# Designing a nanobody against HypA

The target was the hydrogenase maturation nickel metallochaperone HypA from Butyricicoccus: MHEGAVCREILLIAERAAQQHGIRDITGITLAVGAQSCVNPAQLQFFFEIAKQGTQASHAVLTIEQDDTITGARQEFVRGIEGD

The starting binder was a 125-residue nanobody: QVQLVESGGGLVQAGGSLRLACIASGRTVSFEIMAWFRQAPGKEREFVAAINMSDGTTYYGESVKGRFTISRDNAKNTVYLQMNRLKPEDTAVYFCAALLYGPGNSISASSVVFWGQGTQVTVSS

Structure prediction before any mutation:
Amino acid sequence: MHEGAVCREILLIAERAAQQHGIRDITGITLAVGAQSCVNPAQLQFFFEIAKQGTQASHAVLTIEQDDTITGARQEFVRGIEGD
Amino acid sequence: QVQLVESGGGLVQAGGSLRLACIASGRTVSFEIMAWFRQAPGKEREFVAAINMSDGTTYYGESVKGRFTISRDNAKNTVYLQMNRLKPEDTAVYFCAALLYGPGNSISASSVVFWGQGTQVTVSS
């Protein structure tokens, strides 16, 4: 399930970044998606709400930004995280 | 789990060339910035080069500009460092690194989210 795998990878990246930057409660995660992405935003949001439970990101809002400047085969990137 | 695996290090004579590769294993979602750092004995890790994996923009440390070229293969989630005209002062362990975002964020060792194990590059005179 593509959106489920994307959510798991987003959360791994976000938790590692939070550890490196001293963030204890991740409140926001930004994912950039390109024009060639197969990601369905509504479906990704649905899976994210489930997958985030029990993690440092349980209160996080996932923001999905369309970025048509993305080139190449990889069309989904974690752009940033926010937190306290 | 993100894992970064470097290869291509070794012993080379001054003036020679090496090509390093770094493969980020099995990911469908990548960090936007991939970079190379190096650490010589007794020194802090030094930024070498970085590439924005989404748009291909490259960044170089002043000591390597014009001699090293960073490039990408997004389909393989791989970044390369072509090192030409190598000097003895390029001797170091070279580390692949993944960073969250730049250049609006600092490209420094403290911004790195994941490190590779490192690969030794030794340049003999």

The site on HypA comprised a helical face from Val6 to His21, a strand from Glu76 to Ile81, and nearby loops. Numbering is sequential along each chain, not by antibody convention. All structures and outcomes here are computed predictions, not measurements. Each mutant was compared with the baseline, the best design up to that point.

## D55P/L100F

The starting binder had no reliable pose, so Asp55 in CDR2 and Leu100 in CDR3 had no assignable contacts. The prediction for D55P/L100F was reduced binding. Its placement was also uncertain, leaving the loss unexplained.

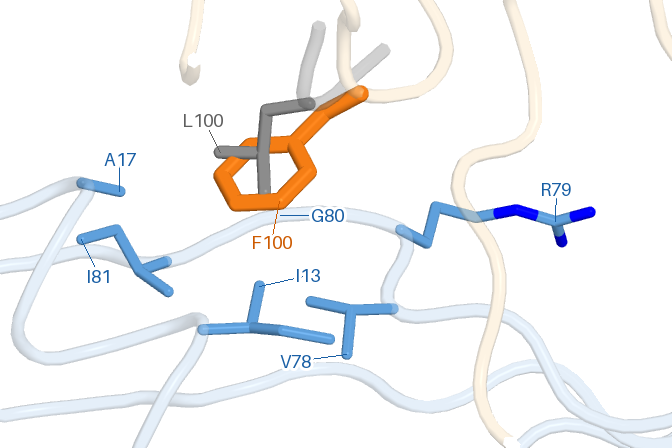
L100F near target Ile13, Val78 and Ile81, with the old side chain gray, the new one orange and target residues blue. Throughout, dashed lines are the polar contacts of just the one model drawn; some don't hold up in repeat predictions, and the text doesn't count them.

## V29R

Val29 in CDR1 likewise had no known partner. With V29R in place, predicted binding fell. Again, no dependable pose emerged to show why.

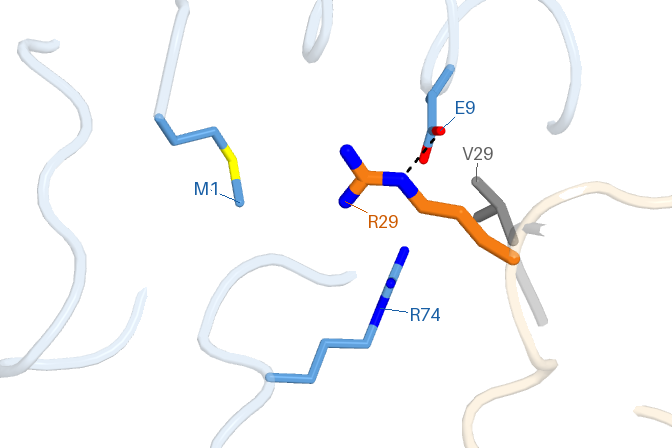
V29R near target Met1, Glu9 and Arg74, with the old binder laid onto the new pose.

## S54V/Y101R

Neither Ser54 in CDR2 nor Tyr101 in CDR3 had defined contacts. S54V/Y101R probably left the binder holding about as tightly, in the model. Val54 packed against target Ile70 and Phe77, and Arg101 made a backbone hydrogen bond with target Arg79, despite their like charges. The starting design remained the baseline.

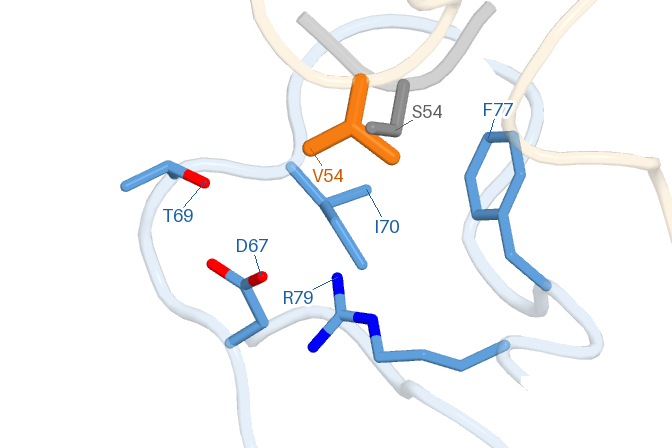
S54V near target Ile70 and Phe77.

## R27Y/M53E

Arg27 in CDR1 and Met53 in CDR2 also lacked established partners. Against the baseline, R27Y/M53E was predicted to bind more tightly, and it became the new baseline. Tyr27 grazed target Glu9 and Arg74, while Glu53 rested on target Phe77. Both replacements made the binder less positive, which may suit a site bearing Arg74 and Arg79.

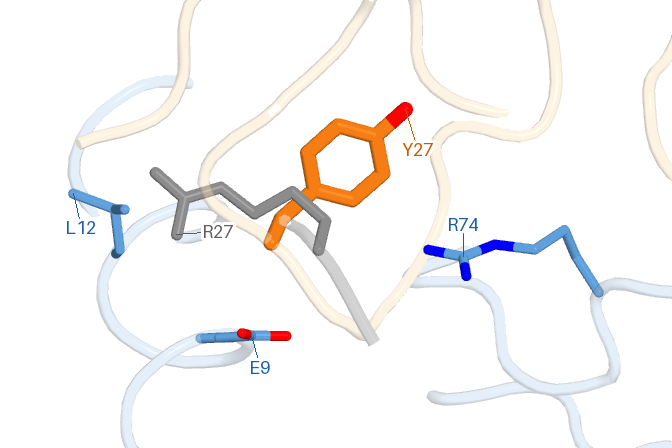
R27Y near target Glu9, Leu12 and Arg74.

## Y27R/D55G

Tyr27 lightly touched target Glu9 and Arg74, and Asp55 brushed target Thr71. The prediction for Y27R/D55G was sharply reduced binding, without a trustworthy pose. Restoring a positive charge while removing a negative one may have been unfavorable, as may a more flexible CDR2.

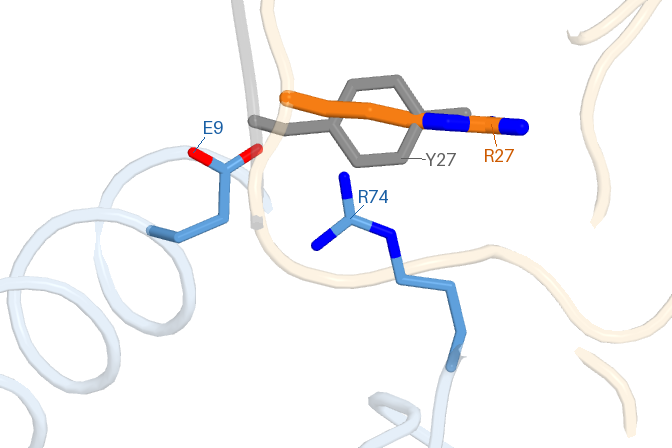
Y27R near target Glu9 and Arg74.

## Y27F/Y101R

Tyr27 skimmed target Glu9 and Arg74, while Tyr101 only just reached target Arg79. With Y27F/Y101R in place, predicted binding rose, and both were kept. Phe27 retained the same light contacts, so the hydroxyl seemed dispensable. Arg101 packed against target Arg79. Arginines can stack despite their charge, but neither replacement could be credited alone.

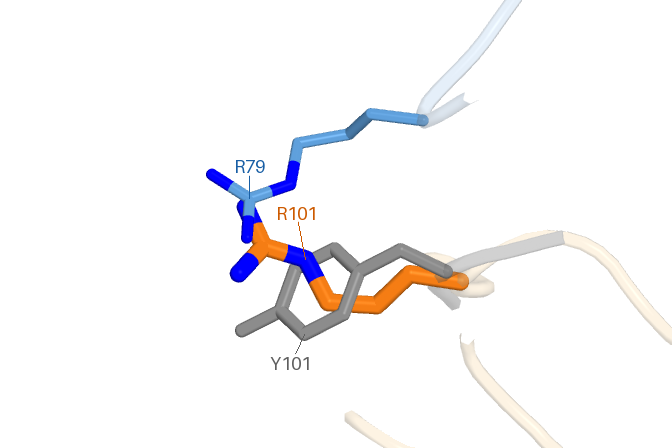
Y101R beside target Arg79.

## E32N/S54N

Glu32 in CDR1 formed a salt bridge with target Arg79. It and Ser54 both packed on target Phe77, and Ser54 also met target Ile70 and bonded backbone to backbone with Thr71. E32N/S54N probably loosened the modelled binding. Neutral Asn32 lost the salt bridge and Asn54 the Thr71 bond, losses that apparently outweighed new backbone bonds elsewhere.

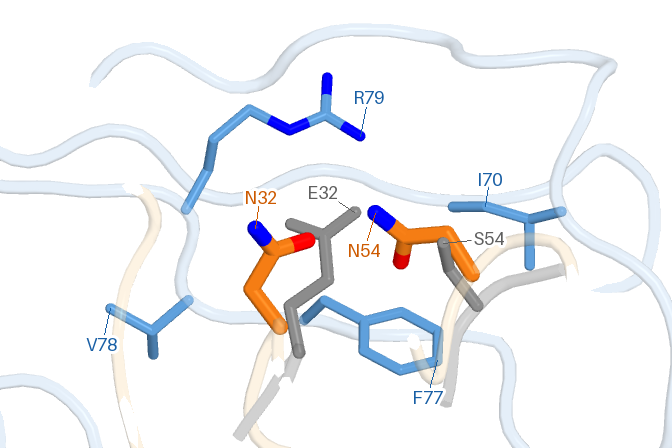
E32N/S54N near target Ile70, Phe77 and Arg79.

## T28E/V112I

Thr28 in CDR1 hydrogen-bonded to target Glu9 through both backbone and side chain, while Val112 in CDR3 grazed target Gln20. Against the baseline, T28E/V112I was predicted to bind far more weakly. Its pose was uncertain, but exchanging a hydroxyl for a carboxylate beside Glu9 plausibly turned attraction into repulsion.

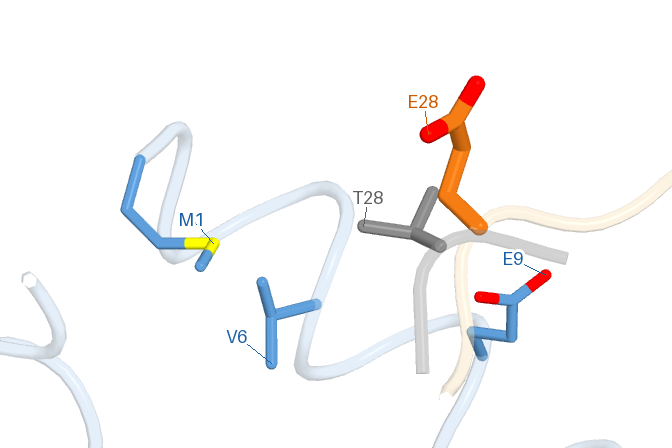
T28E near target Val6 and Glu9, with the mutant laid onto the earlier pose.

## F27R/S54N

Phe27 brushed target Glu9 and Arg74, and Ser54 lay against target Ile70, Thr71 and Phe77. The prediction for F27R/S54N was greatly reduced binding, with no reliable pose. Asn54 had allowed a pose before, whereas both returns to Arg27 lost it. This pointed to the arginine, perhaps repelled by target Arg74.

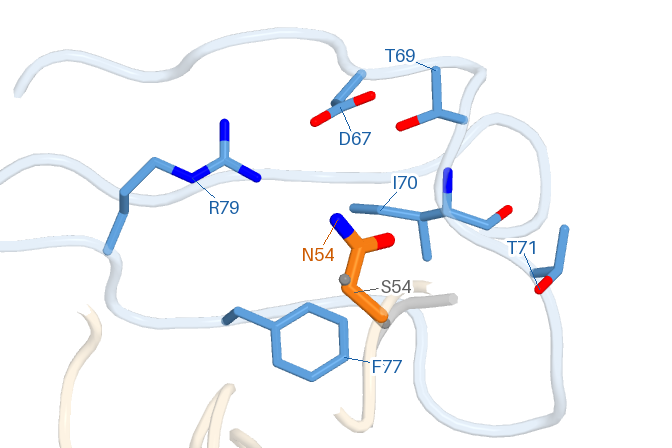
S54N near target Ile70, Thr71 and Phe77.

## E32D/S54N

Glu32 paired with target Arg79, and Ser54 held its backbone bond to target Thr71. With E32D/S54N in place, predicted binding fell. Asp32 preserved the salt bridge, and Asn54 bonded to target Thr69 instead of Thr71, but both left target Phe77. Every Asn54 mutant had fared worse, making it a suspect, though it was never tried alone.

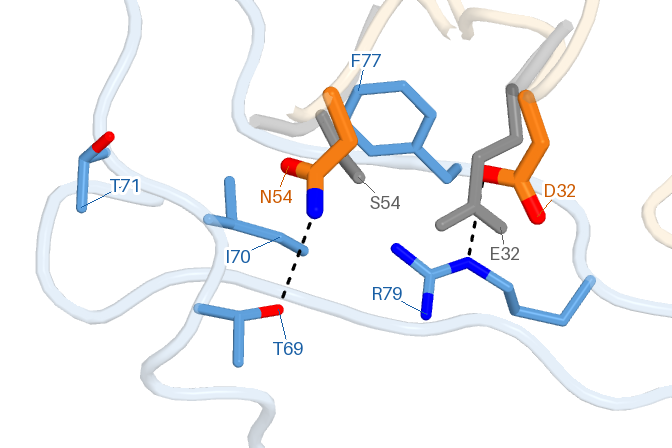
E32D/S54N near target Thr69, Phe77 and Arg79.

## T28S/S110D

Thr28 was hydrogen-bonded to target Glu9, and Ser110 in CDR3 made slight contact with target His21. S110D together with T28S probably left modelled binding about the same, and neither was kept. Ser28 preserved the Glu9 bonds, suggesting that the hydroxyl mattered more than threonine's methyl. Asp110 merely grazed target Gln20.

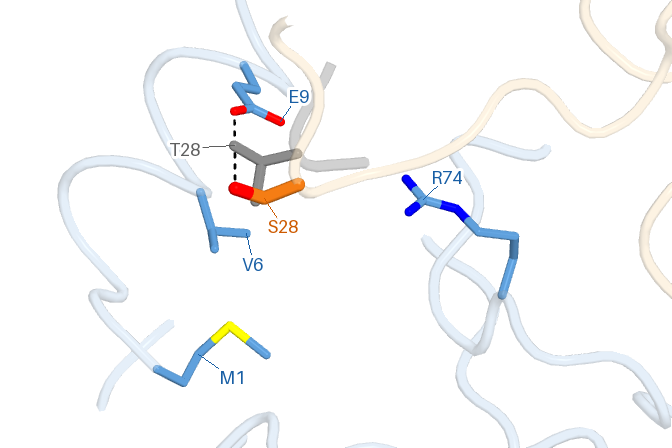
T28S near target Val6, Glu9 and Arg74.

## E53L/S54W

Glu53 and Ser54 both rested on target Phe77, with Ser54 also meeting target Ile70 and Thr71. Against the baseline, E53L/S54W was predicted to bind much more weakly, and it could not be placed reliably. Tryptophan may have been too bulky here, or the lost negative charge may have mattered.

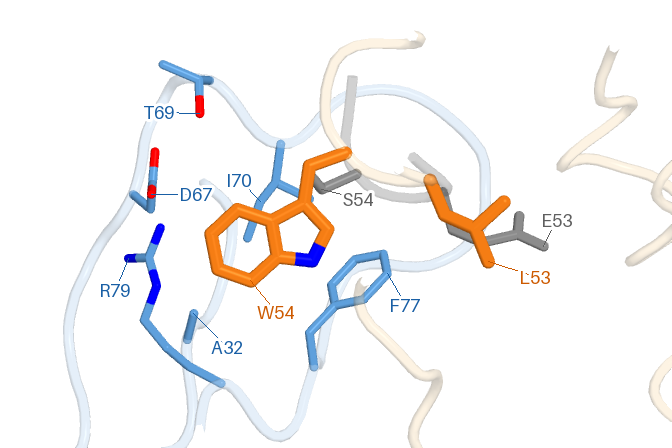
E53L/S54W near target Ile70, Phe77 and Arg79.

## S54T/V113W

Ser54 sat against target Ile70, Thr71 and Phe77. Val113 in CDR3 packed on target Arg16 and Ala17, its backbone bonding to Arg16. The prediction for S54T/V113W was reduced binding. Thr54 kept serine's contacts, but Trp113 gave up Arg16 and lay on target Ala17, His21 and Ile23. Contacts in CDR1 also changed, so the large ring may have nudged the binder aside.

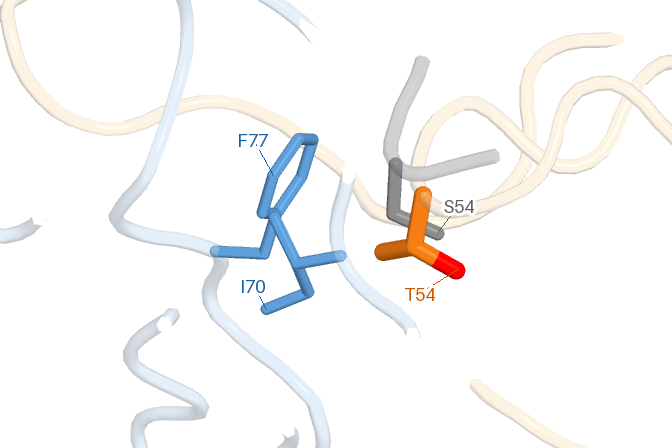
S54T near target Ile70 and Phe77.

## L100G/V113I

Leu100 packed on target Val78 and Gly80, while Val113 lay against target Arg16 and Ala17. With L100G/V113I in place, predicted binding rose greatly, and this mutant became the baseline.

The pose shifted. Gly100 hardly touched the strand, while Ile113 packed on target Val78 and Ile81 and bonded through its backbone to target His21. Binder Val2 and Phe27 gained target Ile13, and Ser30 gained a backbone bond with target Val78, although CDR2 lost contacts. Removing leucine may have made room for isoleucine to reach the hydrophobic strand residues.

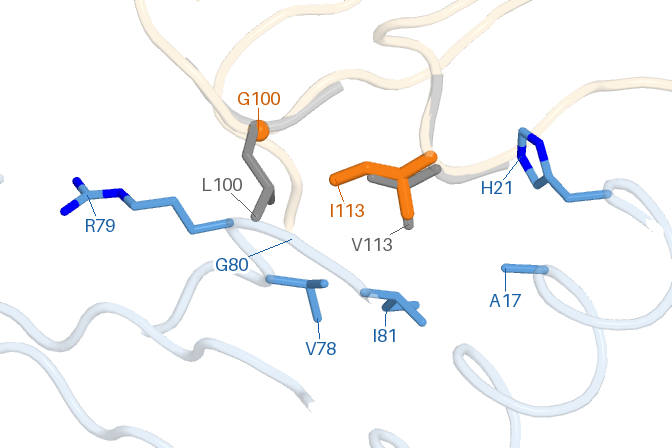
L100G/V113I near target His21, Val78 and Ile81, with the old binder laid onto the new pose.

## T28D/S30M

Thr28 bonded to target Glu9 and Arg74. Ser30 in CDR1 hydrogen-bonded to target Arg74, packed on Phe77 and paired with the backbone of Glu76 and Val78. T28D/S30M probably made modelled binding far looser. Asp28 put a like charge beside Glu9, and Met30 lost Arg74 and the Glu76 bond. Both positions seemed suited to small hydroxyl-bearing residues.

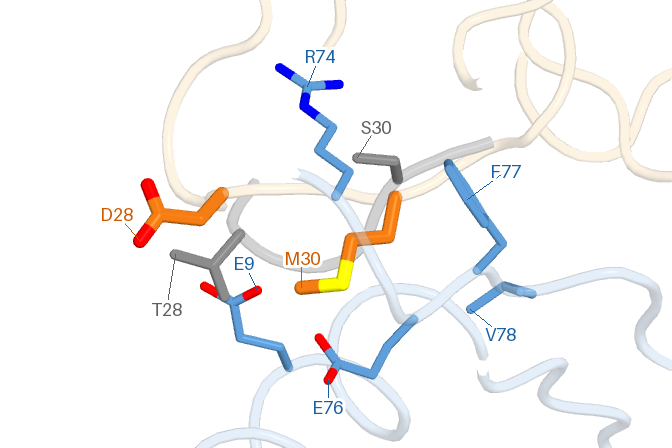
T28D/S30M near target Glu9, Arg74 and Glu76.

## G26R/I113Q

Gly26 in CDR1 skimmed target Glu9, while Ile113 packed on target Val78 and Ile81 and bonded to His21. Against the baseline, G26R/I113Q was predicted to bind far more weakly. Arg26 found no lasting partner. Gln113 kept the His21 bond and added one to the target Ile81 backbone, which apparently could not make up for the lost hydrophobic packing.

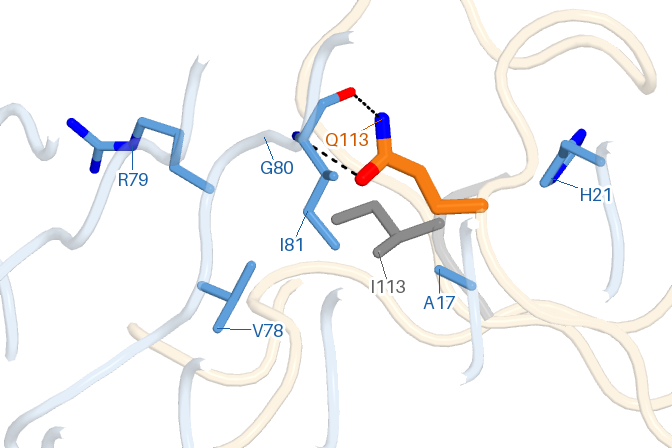
I113Q near target His21, Val78 and Ile81.

## E32D

Glu32 packed on target Phe77 and formed a salt bridge with Arg79, but now also lay close to the target's acidic Asp67. The prediction for E32D was enhanced binding, and it was kept. Asp32 packed on Arg79 and retained the bridge, while its shorter reach likely relieved repulsion from Asp67. Its earlier showing alongside Asn54 had come before the pose shifted, so either difference could explain the contrast.

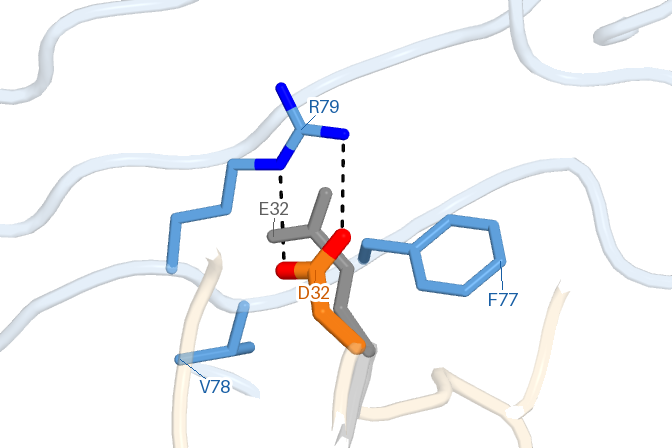
E32D near target Phe77, Val78 and Arg79.

## What HypA wants from a binder

The best design carried R27F/E32D/M53E/L100G/Y101R/V113I, with a confidently modelled interface and far stronger predicted binding than the start.

Its sequence was: QVQLVESGGGLVQAGGSLRLACIASGFTVSFDIMAWFRQAPGKEREFVAAINESDGTTYYGESVKGRFTISRDNAKNTVYLQMNRLKPEDTAVYFCAALGRGPGNSISASSVIFWGQGTQVTVSS

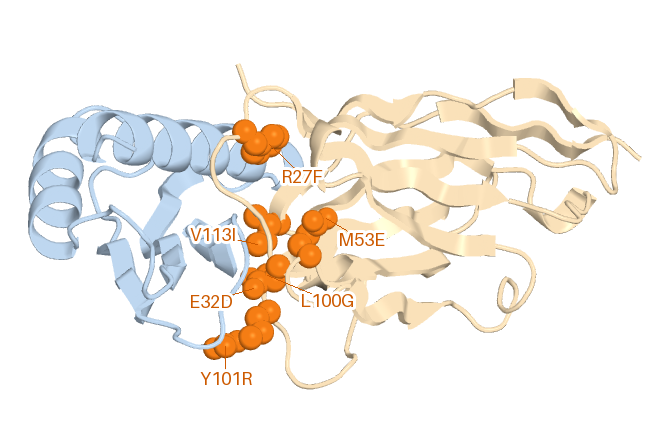
The final complex, with the target pale blue, the binder pale orange and side chains that differ from the start as orange spheres.

The predictions favored a CDR1 that bridged the target's helix and strand. Binder position 28 suited threonine or serine, bonding to target Glu9, while Ser30 paired with the backbone of target Glu76 and Val78. Binder Val2, Phe27, Phe31 and Phe114 gathered hydrophobic side chains around target Ile13.

Charge pairs accompanied this core: binder Asp32 with target Arg79, binder Glu53 with target Arg74, and binder Arg101 with target Asp67. In CDR3, the predictions favored glycine at 100 together with isoleucine at 113, which packed on target Arg79 and Ile81 while the neighboring backbone bonded to target His21.

The predictions disfavored arginine at binder position 27, acids at 28, methionine at 30, a neutral amide at 32, asparagine or tryptophan at 54, and glutamine or tryptophan at 113. Each of these replacements was tried alongside another, so they are inferred cautions rather than isolated effects.